Mutating a nanobody against a Chloropicon LYR protein

The target was the Complex 1 LYR protein domain-containing protein from Chloropicon: MASSTQVGHLFRQYMRAAQKFPDVNVREFLKRRGREEFRKHANETDGTKLKKIITEGEKSIAMIERTSLVYGIYAPKHPSVLMK

The starting nanobody, numbered sequentially along its chain, was: QVQLVESGGGLVQAGGSLRLSCAASGNLFDFKRVGWYRQTPGSQRELVATIVYMGGEIAGNTNYVDSVKGRFTISGDNAKNTVYLQMSSLKPEDTAVYYCNLFQVDPDRYVAYDYWGQGTQVTVSS

This is the structural model for those sequences.
Amino acid sequence: MASSTQVGHLFRQYMRAAQKFPDVNVREFLKRRGREEFRKHANETDGTKLKKIITEGEKSIAMIERTSLVYGIYAPKHPSVLMK
Amino acid sequence: QVQLVESGGGLVQAGGSLRLSCAASGNLFDFKRVGWYRQTPGSQRELVATIVYMGGEIAGNTNYVDSVKGRFTISGDNAKNTVYLQMSSLKPEDTAVYYCNLFQVDPDRYVAYDYWGQGTQVTVSS
């Protein structure tokens, strides 16, 4: 059964994933969006709605982690890039 | 595959304005970083401005090189897959070929793609 304790754990997982993003602008955007979304659901008590919040949150965390990993490997590190 | 088409370059007097457009077509993903770069002969390409999209939203602040802050504005129309660079108070030192760059991530295949347009010439006469 989904619960407010699980939502709290999900929020911490989300913020940890967001904090790993290599670009400061995206990182701060993700953290701000995460705070807003989890505050919106802070008082939710309906079990079906809580389950949906948990499921969608888990999907978001996975997407952020994959995007962050790929970004970190492939994104240019310099403000200027030579082209062929 | 993605194609980028820049437009809006040309000759303009110092103090004038131009608006560059970068239209993208092809397979676009939710995470996209679009940048305008410029290059003069004999120099490396210089980043001018960036905008980032995630899930169809602008993700974070737009960024500019110091020399264009307050004069250039990057913006986008996600419905048209187009990014703009509004250039105002143009100076002769802004003369360059301007390139659009798209960096995007496919999180399902764990790969990134980096695309460049052909460039558009901006010439600012004194």
């Amino acid at each position: 059964m989904a619960s407010s304790t699980q939502v709290g754990h999900l929020f911490r997982q989300y913020m940890r994933a967001a904090q790993k993003f290599p670009d400061v602008n995206v990182r701060e955007f993700l953290k701000r969006r995460g705070r807003e979304e989890f505050r919106k659901h802070a008082n939710e008590t309906d079990g079906t709605k809580l389950k949906k919040i948990i499921t969608e949150g888990e999907k978001s965390i996975a997407m952020i982690e994959r995007t962050s990993l790929v970004y970190g490997i492939y994104a240019p590190k310099h403000p200027s890039v030579l082209m062929k | 595959q993605v194609q980028l088409v820049e437009s809006g370059g040309g000759l303009v007097q110092a103090g004038g304005s131009l608006r560059l457009s970068c239209a993208a077509s092809g397979n676009l993903f939710d995470f996209k970083r679009v940048g305008w770069y410029r290059q003069t002969p004999g120099s490396q390409r210089e980043l001018v401005a960036t905008i980032v999209y995630m899930g169809g939203e602008i993700a974070g602040n737009t960024n500019y090189v110091d020399s264009v802050k307050g004069r250039f504005t990057i913006s986008g129309d996600n419905a048209k897959n187009t990014v703009y660079l509004q250039m105002s108070s143009l100076k002769p030192e802004d003369t360059a070929v301007y390139y659009c760059n798209l960096f995007q991530v496919d999180p399902d295949r764990y790969v990134a793609y980096d695309y460049w347009g052909q460039g558009t010439q901006v010439t600012v006469s004194s």

All structures and binding outcomes described here came from prediction rather than measurement.

The first step, A112W in the nanobody's CDR3, probably impaired binding, according to the prediction. Ala112 had rested against the target's Tyr74. The much larger tryptophan reached Val70 as well, but the nanobody shifted, losing the salt bridge from its Glu57 to target Arg33 and the contacts of its Phe103 with target Ala75 and Pro76. The indole apparently could not fit without disturbing the rest of the interface, and Ala112 was retained.

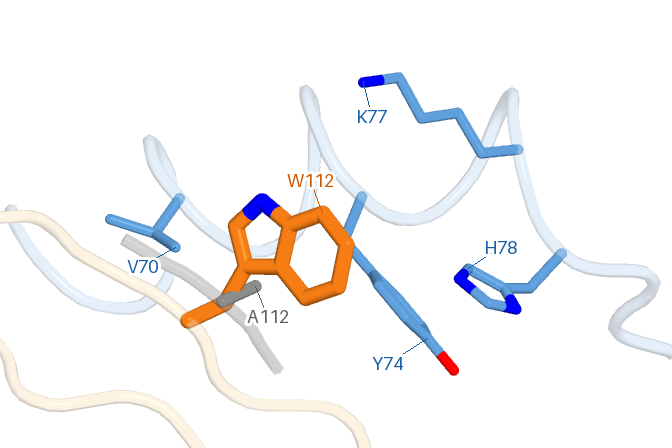
A112W near target Val70 and Tyr74, with the old side chain in gray, the new one in orange and target residues in blue. Throughout, dashed lines are the polar contacts of just the one model drawn; a bond that most other predictions lack is treated as absent in the text.

For the V52I variant, in CDR2, the predicted affinity held steady. Valine and isoleucine both lay against target Val26, so the extra carbon found no new partner. Elsewhere, nanobody Met54 gained a contact with target Leu30, while framework Asn63 lost its hydrogen bond to target Asn25. The starting sequence remained the working design.

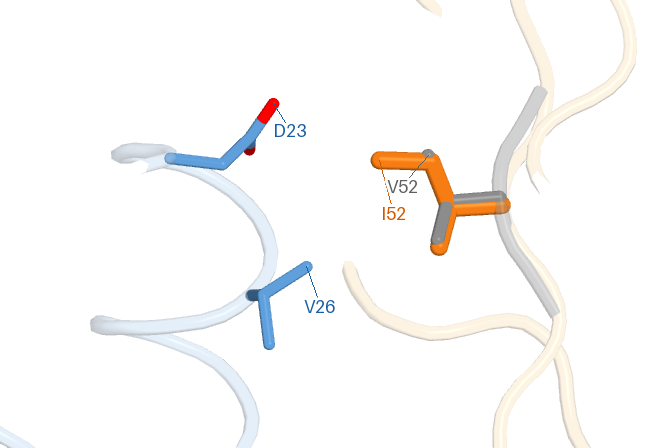
V52I with target Asp23 and Val26.

The next step combined M54G in CDR2 with Y110L in CDR3, and the prediction was a large reduction in binding. Met54 had touched target Thr67, and Tyr110 had covered target Arg66, Leu69 and Val70. The double mutant could not be placed reliably on the target. Stripping a side chain from one loop and an aromatic ring from another plausibly removed too much packing surface, although the cost could not be divided between them. Neither mutation was kept.

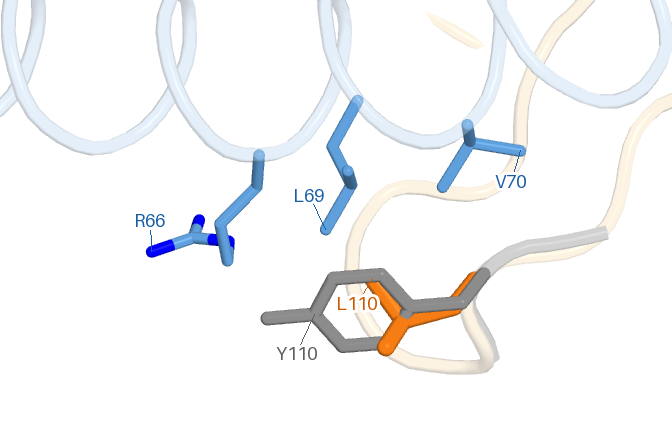
Y110L with target Arg66, Leu69 and Val70.

F103W, in CDR3, seemed to help binding in the model. Tryptophan met the same target residues as phenylalanine: Tyr71, Tyr74, Ala75 and Pro76. Its broader ring may have covered this aromatic, largely nonpolar patch more fully. The contacts alone did not explain the gain, since nanobody Val52, Met54 and Asn63 lost their links to target Val26, Thr67 and Asn25, respectively. Trp103 entered the working design.

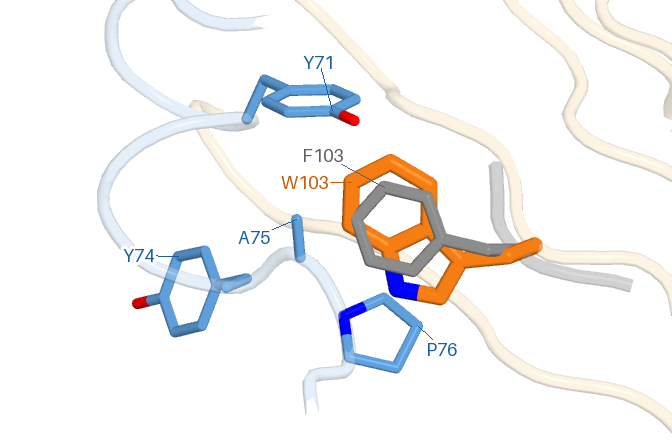
F103W with target Tyr71, Tyr74, Ala75 and Pro76.

V105K, also in CDR3, was predicted to impair binding severely. Val105 had sat against Thr67 and Val70 on a target helix, whereas the lysine variant had no dependable bound arrangement. A long, charged side chain was probably ill suited to this compact site, where it would have to shed water close to the positive charge of target Arg66. Valine stayed.

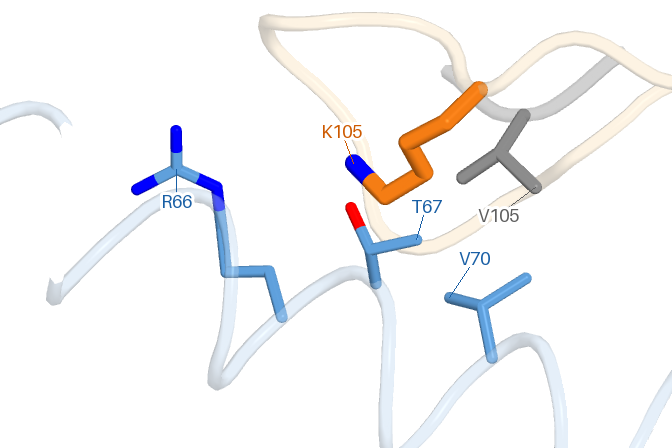
V105K with target Arg66, Thr67 and Val70.

For the D114N variant, the computed affinity was essentially unchanged. Neither aspartate nor asparagine at this CDR3 position made a persistent contact with the target, which was consistent with the charge mattering little. The mutation was not carried forward.

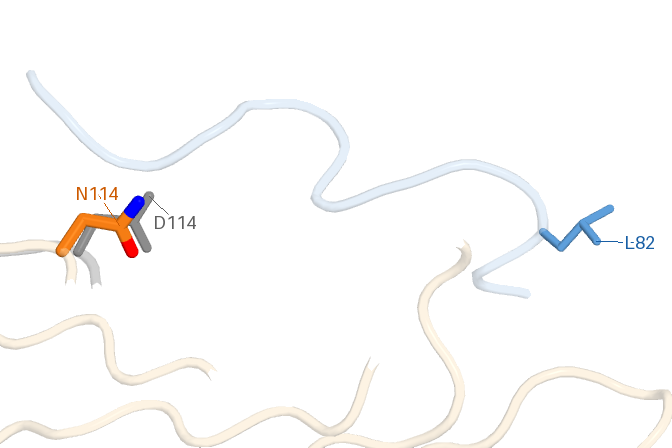
D114N with target Leu82.

When M54F in CDR2 was paired with P107A in CDR3, the prediction called for enhanced binding. In the working design, Met54 had touched target Leu30 and Ile64. Phenylalanine kept both and added Met63 and Thr67, spanning a mostly hydrophobic helical surface. Ala107 contacted target Met63 and Arg66, just as proline had. Hydrogen bonds also appeared between nanobody Asn61 and target Asn25, involving the backbone, and between nanobody Tyr110 and target Arg66. This step alone could not assign the benefit to either mutation, and both were adopted.

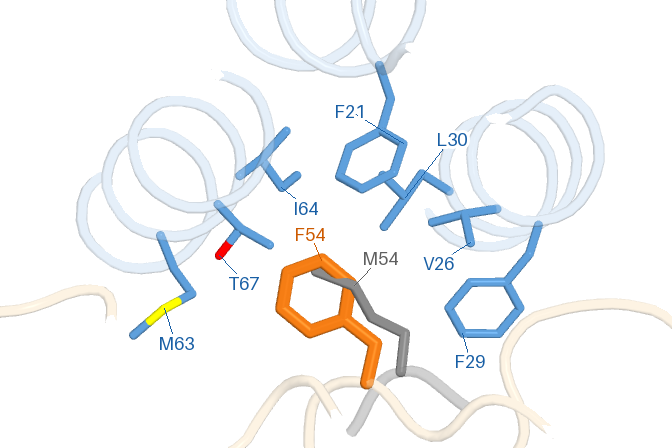
M54F with target Leu30, Met63, Ile64 and Thr67.

The combination of F54M and V105I appeared to hurt predicted binding. Returning to methionine gave up the contact with target Met63, while Ile105 added target Tyr71 to valine's partners, Thr67 and Val70. The Asn61 hydrogen bond disappeared, as did the contacts of nanobody Arg33 with target Pro76 and nanobody Ala107 with target Arg66. Either mutation might have been responsible, and the working design kept Phe54 and Val105.

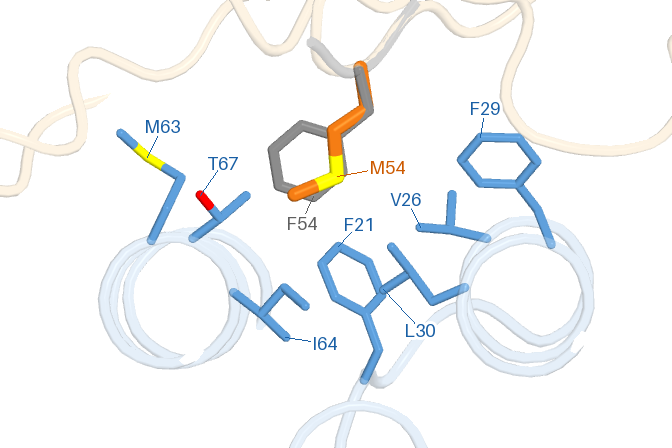
F54M with target Leu30, Met63, Ile64 and Thr67.

G55L, in CDR2, probably improved binding, as judged by the model. Glycine, having no side chain, had made no lasting contact. Leucine reached target Arg33, Met63 and Ile64, and so appeared to extend the hydrophobic cluster around the neighboring Phe54. Arginine can contribute to such a cluster through the methylene groups of its side chain. Although nanobody Arg33 and Trp103 both lost their packing against target Pro76, Leu55 joined the working design.

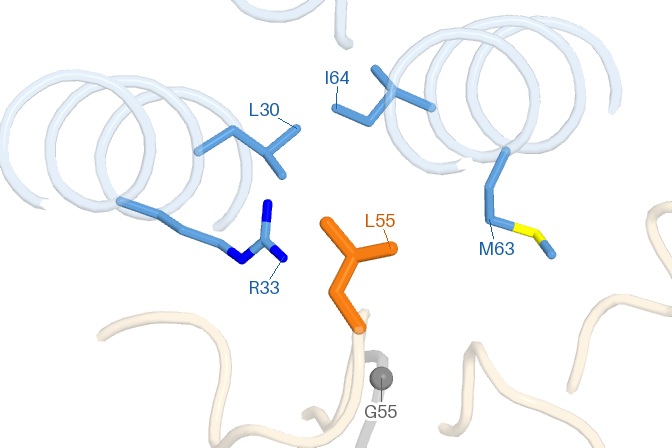
G55L with target Leu30, Arg33, Met63 and Ile64.

For the variant carrying F54L and A112I, the predicted affinity declined sharply. Leu54 held on to target Leu30 and Met63 but not Ile64 or Thr67, and Ile112 touched only target Tyr74, as alanine had. Nanobody Phe31, Leu55 and Ala107 lost contact with target Val26, Ile64 and Met63, respectively, though Ala107 gained a backbone hydrogen bond to target Arg66. An underfilled site at 54, crowding at 112, or both could have accounted for the decline. Both mutations were dropped.

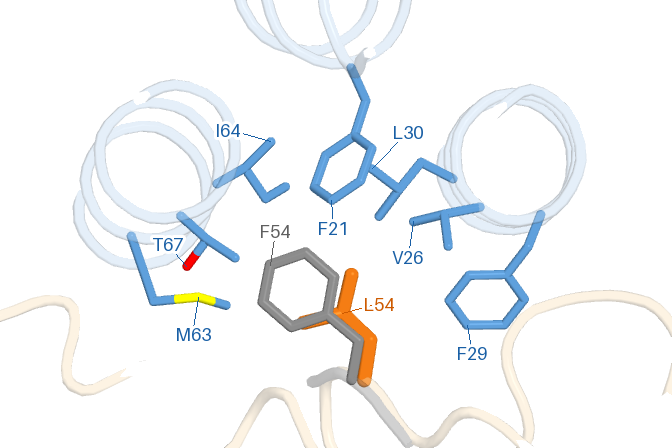
F54L with target Leu30, Met63, Ile64 and Thr67.

A107V was tried next, and the prediction indicated no real effect on binding. Valine kept alanine's contacts with target Met63 and Arg66 and added Thr67, while nanobody Tyr110 lost its hydrogen bond to Arg66. The position evidently had room for a slightly larger nonpolar group but offered no net reward for it. Ala107 remained.

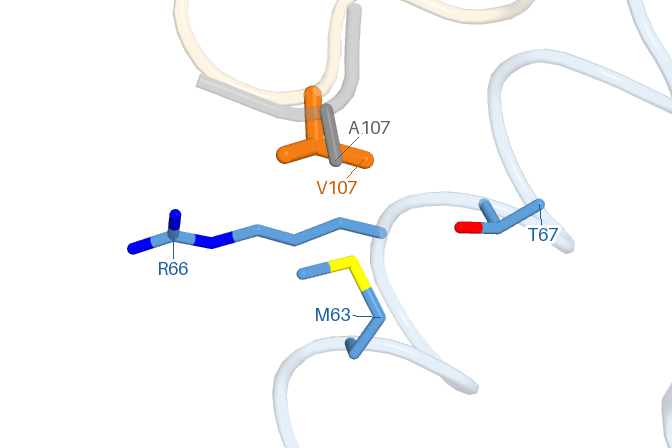
A107V with target Met63, Arg66 and Thr67.

V105I, now made alone, seemed not to matter for predicted binding. Isoleucine again reached target Tyr71 in addition to Thr67 and Val70, and nanobody Trp103 regained target Pro76, so more contacts did not mean a better design. The result suggested that F54M had caused the earlier decline of the F54M and V105I pair, although Leu55 had been added since. Val105 was left in place.

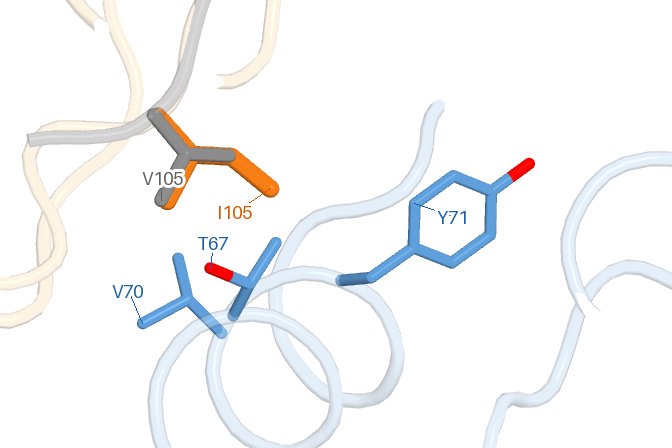
V105I with target Thr67, Val70 and Tyr71.

F31I, in CDR1, was expected from the model to impair binding greatly. Phe31 had bridged two parts of the target, with Phe21 and Val26 on one side and Thr67 and Tyr71 on the other. Isoleucine touched only Met63 and Thr67. Nanobody Phe54 exchanged target Met63 and Ile64 for Phe21 and Val26, Leu55 lost target Arg33, and framework Arg45 met target Met83. This rearrangement suggested that the ring at 31, lying against two target aromatics, had anchored the surrounding interface. Phe31 was kept.

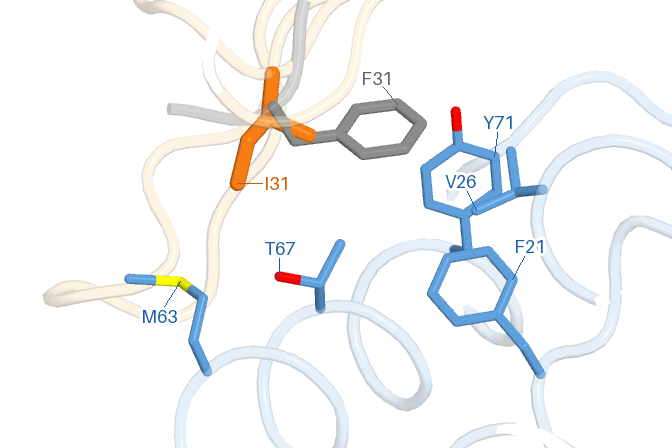
F31I with target Phe21, Val26, Met63, Thr67 and Tyr71.

For the R33K variant, also in the nanobody's CDR1, the modelled affinity stayed about level. This arginine had formed a hydrogen bond with target Tyr71 in the starting design, but by now it only grazed Tyr71 and Pro76. Lysine preserved the charge and brushed Tyr71 alone. Little seemed to depend on this peripheral contact, and the working design was unchanged.

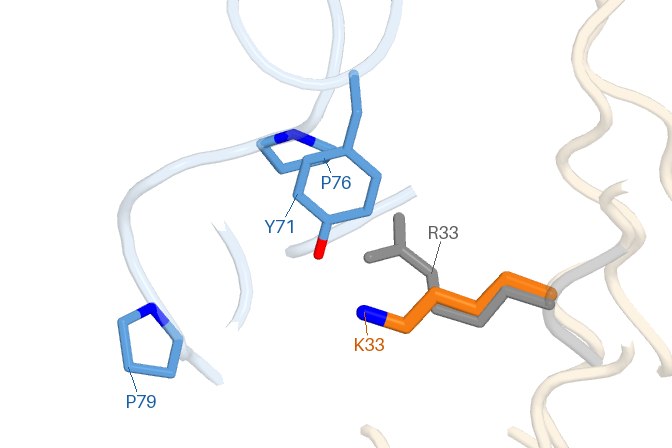
Nanobody R33K with target Tyr71, Pro76 and Pro79.

The reversion A107P drew a prediction of no appreciable change in binding. Proline met the same target residues as alanine, Met63 and Arg66, and the hydrogen bond from nanobody Tyr110 to Arg66 was again lost without evident cost. Because this undid half of the successful M54F and P107A pair, it pointed to Phe54 as the main source of that gain. Alanine was retained.

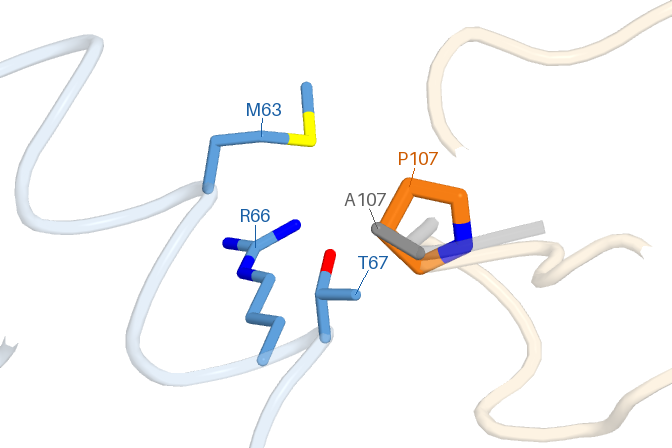
A107P with target Met63, Arg66 and Thr67.

V105Y appeared to hurt binding badly in the prediction. Valine's packing against target Thr67 and Val70 gave way to a complex with no trustworthy geometry. Together with the lysine and isoleucine variants, this implied a tight site that accepted a small, branched hydrocarbon but not a much longer side chain with a polar tip. The mutation was discarded.

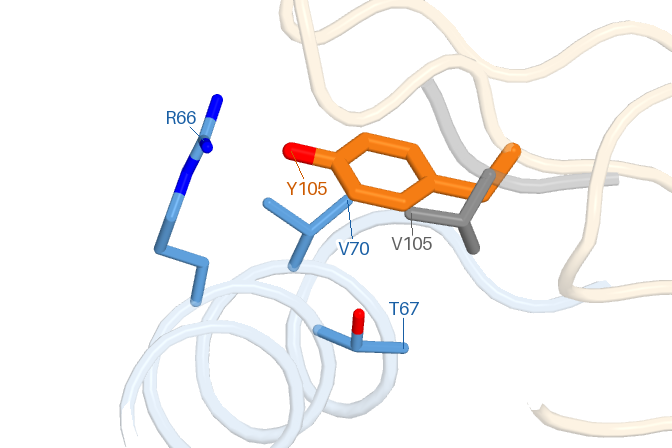
V105Y with target Arg66, Thr67 and Val70.

F54Y probably impaired binding by a wide margin, the prediction indicated. Tyrosine kept target Leu30, Ile64 and Thr67, traded Met63 for Phe29, and formed a hydrogen bond to Thr67. Nanobody Leu55 lost target Ile64, and the Asn61 hydrogen bond vanished. Ala107 swapped its packing on target Arg66 for a backbone hydrogen bond, and Trp103 regained target Pro76. Accommodating a hydroxyl group in this hydrophobic site may have displaced the ring and its neighbors, at a cost the new bonds did not repay. Phe54 stayed.

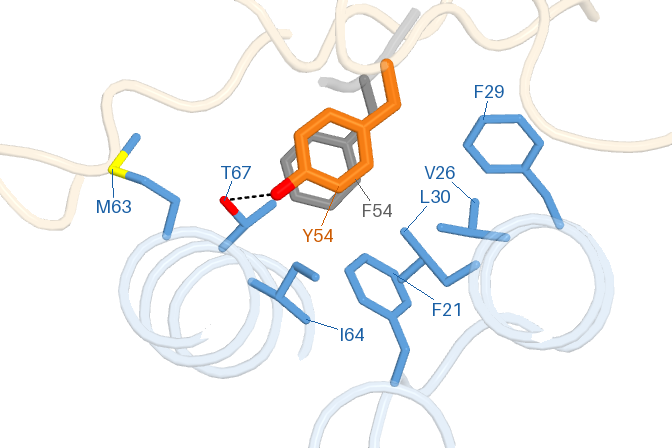
F54Y with target Phe29, Leu30, Met63, Ile64 and Thr67.

The best design overall carried M54F, G55L, F103W and P107A. It was predicted to bind far better than the starting nanobody, with a confidently modelled interface.

Its sequence was: QVQLVESGGGLVQAGGSLRLSCAASGNLFDFKRVGWYRQTPGSQRELVATIVYFLGEIAGNTNYVDSVKGRFTISGDNAKNTVYLQMSSLKPEDTAVYYCNLWQVDADRYVAYDYWGQGTQVTVSS

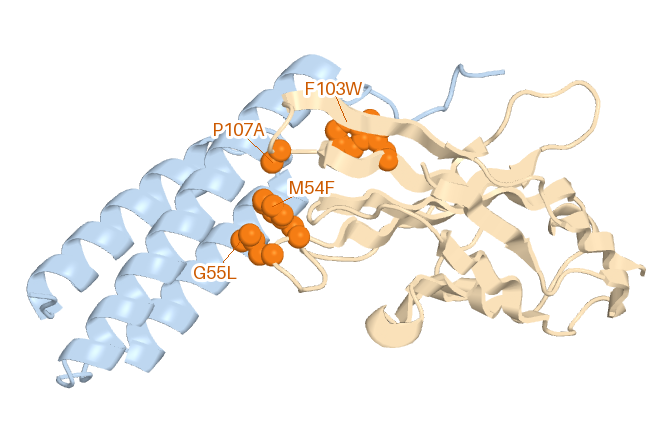
The final complex, with the target in pale blue, the nanobody in pale orange and side chains that differ from the start as orange spheres.

Taken together, the predictions favored close-fitting, largely nonpolar packing against the target's helices. They called for phenylalanine at nanobody position 31, between target Phe21, Val26, Thr67 and Tyr71, and at 54, against target Leu30, Met63, Ile64 and Thr67. Leucine at 55 extended that patch toward target Arg33, and tryptophan at 103 suited target Tyr71, Tyr74 and Ala75. Position 105 needed a compact side chain, valine or isoleucine, while 107 accepted alanine, valine or proline. The final model also contained salt bridges from nanobody Glu57 to target Arg33 and from nanobody Asp108 to target Arg66, along with Tyr110 packing over target Arg66, Leu69 and Val70, although none of these three residues was mutated alone.

The predictions disfavored replacing the ring at 31 with isoleucine, adding a hydroxyl at 54, placing lysine or tyrosine at 105, and exchanging the small Ala112 for tryptophan. Every variant that traded Phe54 for an aliphatic residue also fared worse, though each carried a second mutation. Throughout, an extra contact or hydrogen bond appeared to be worth little if it unsettled the packing around it.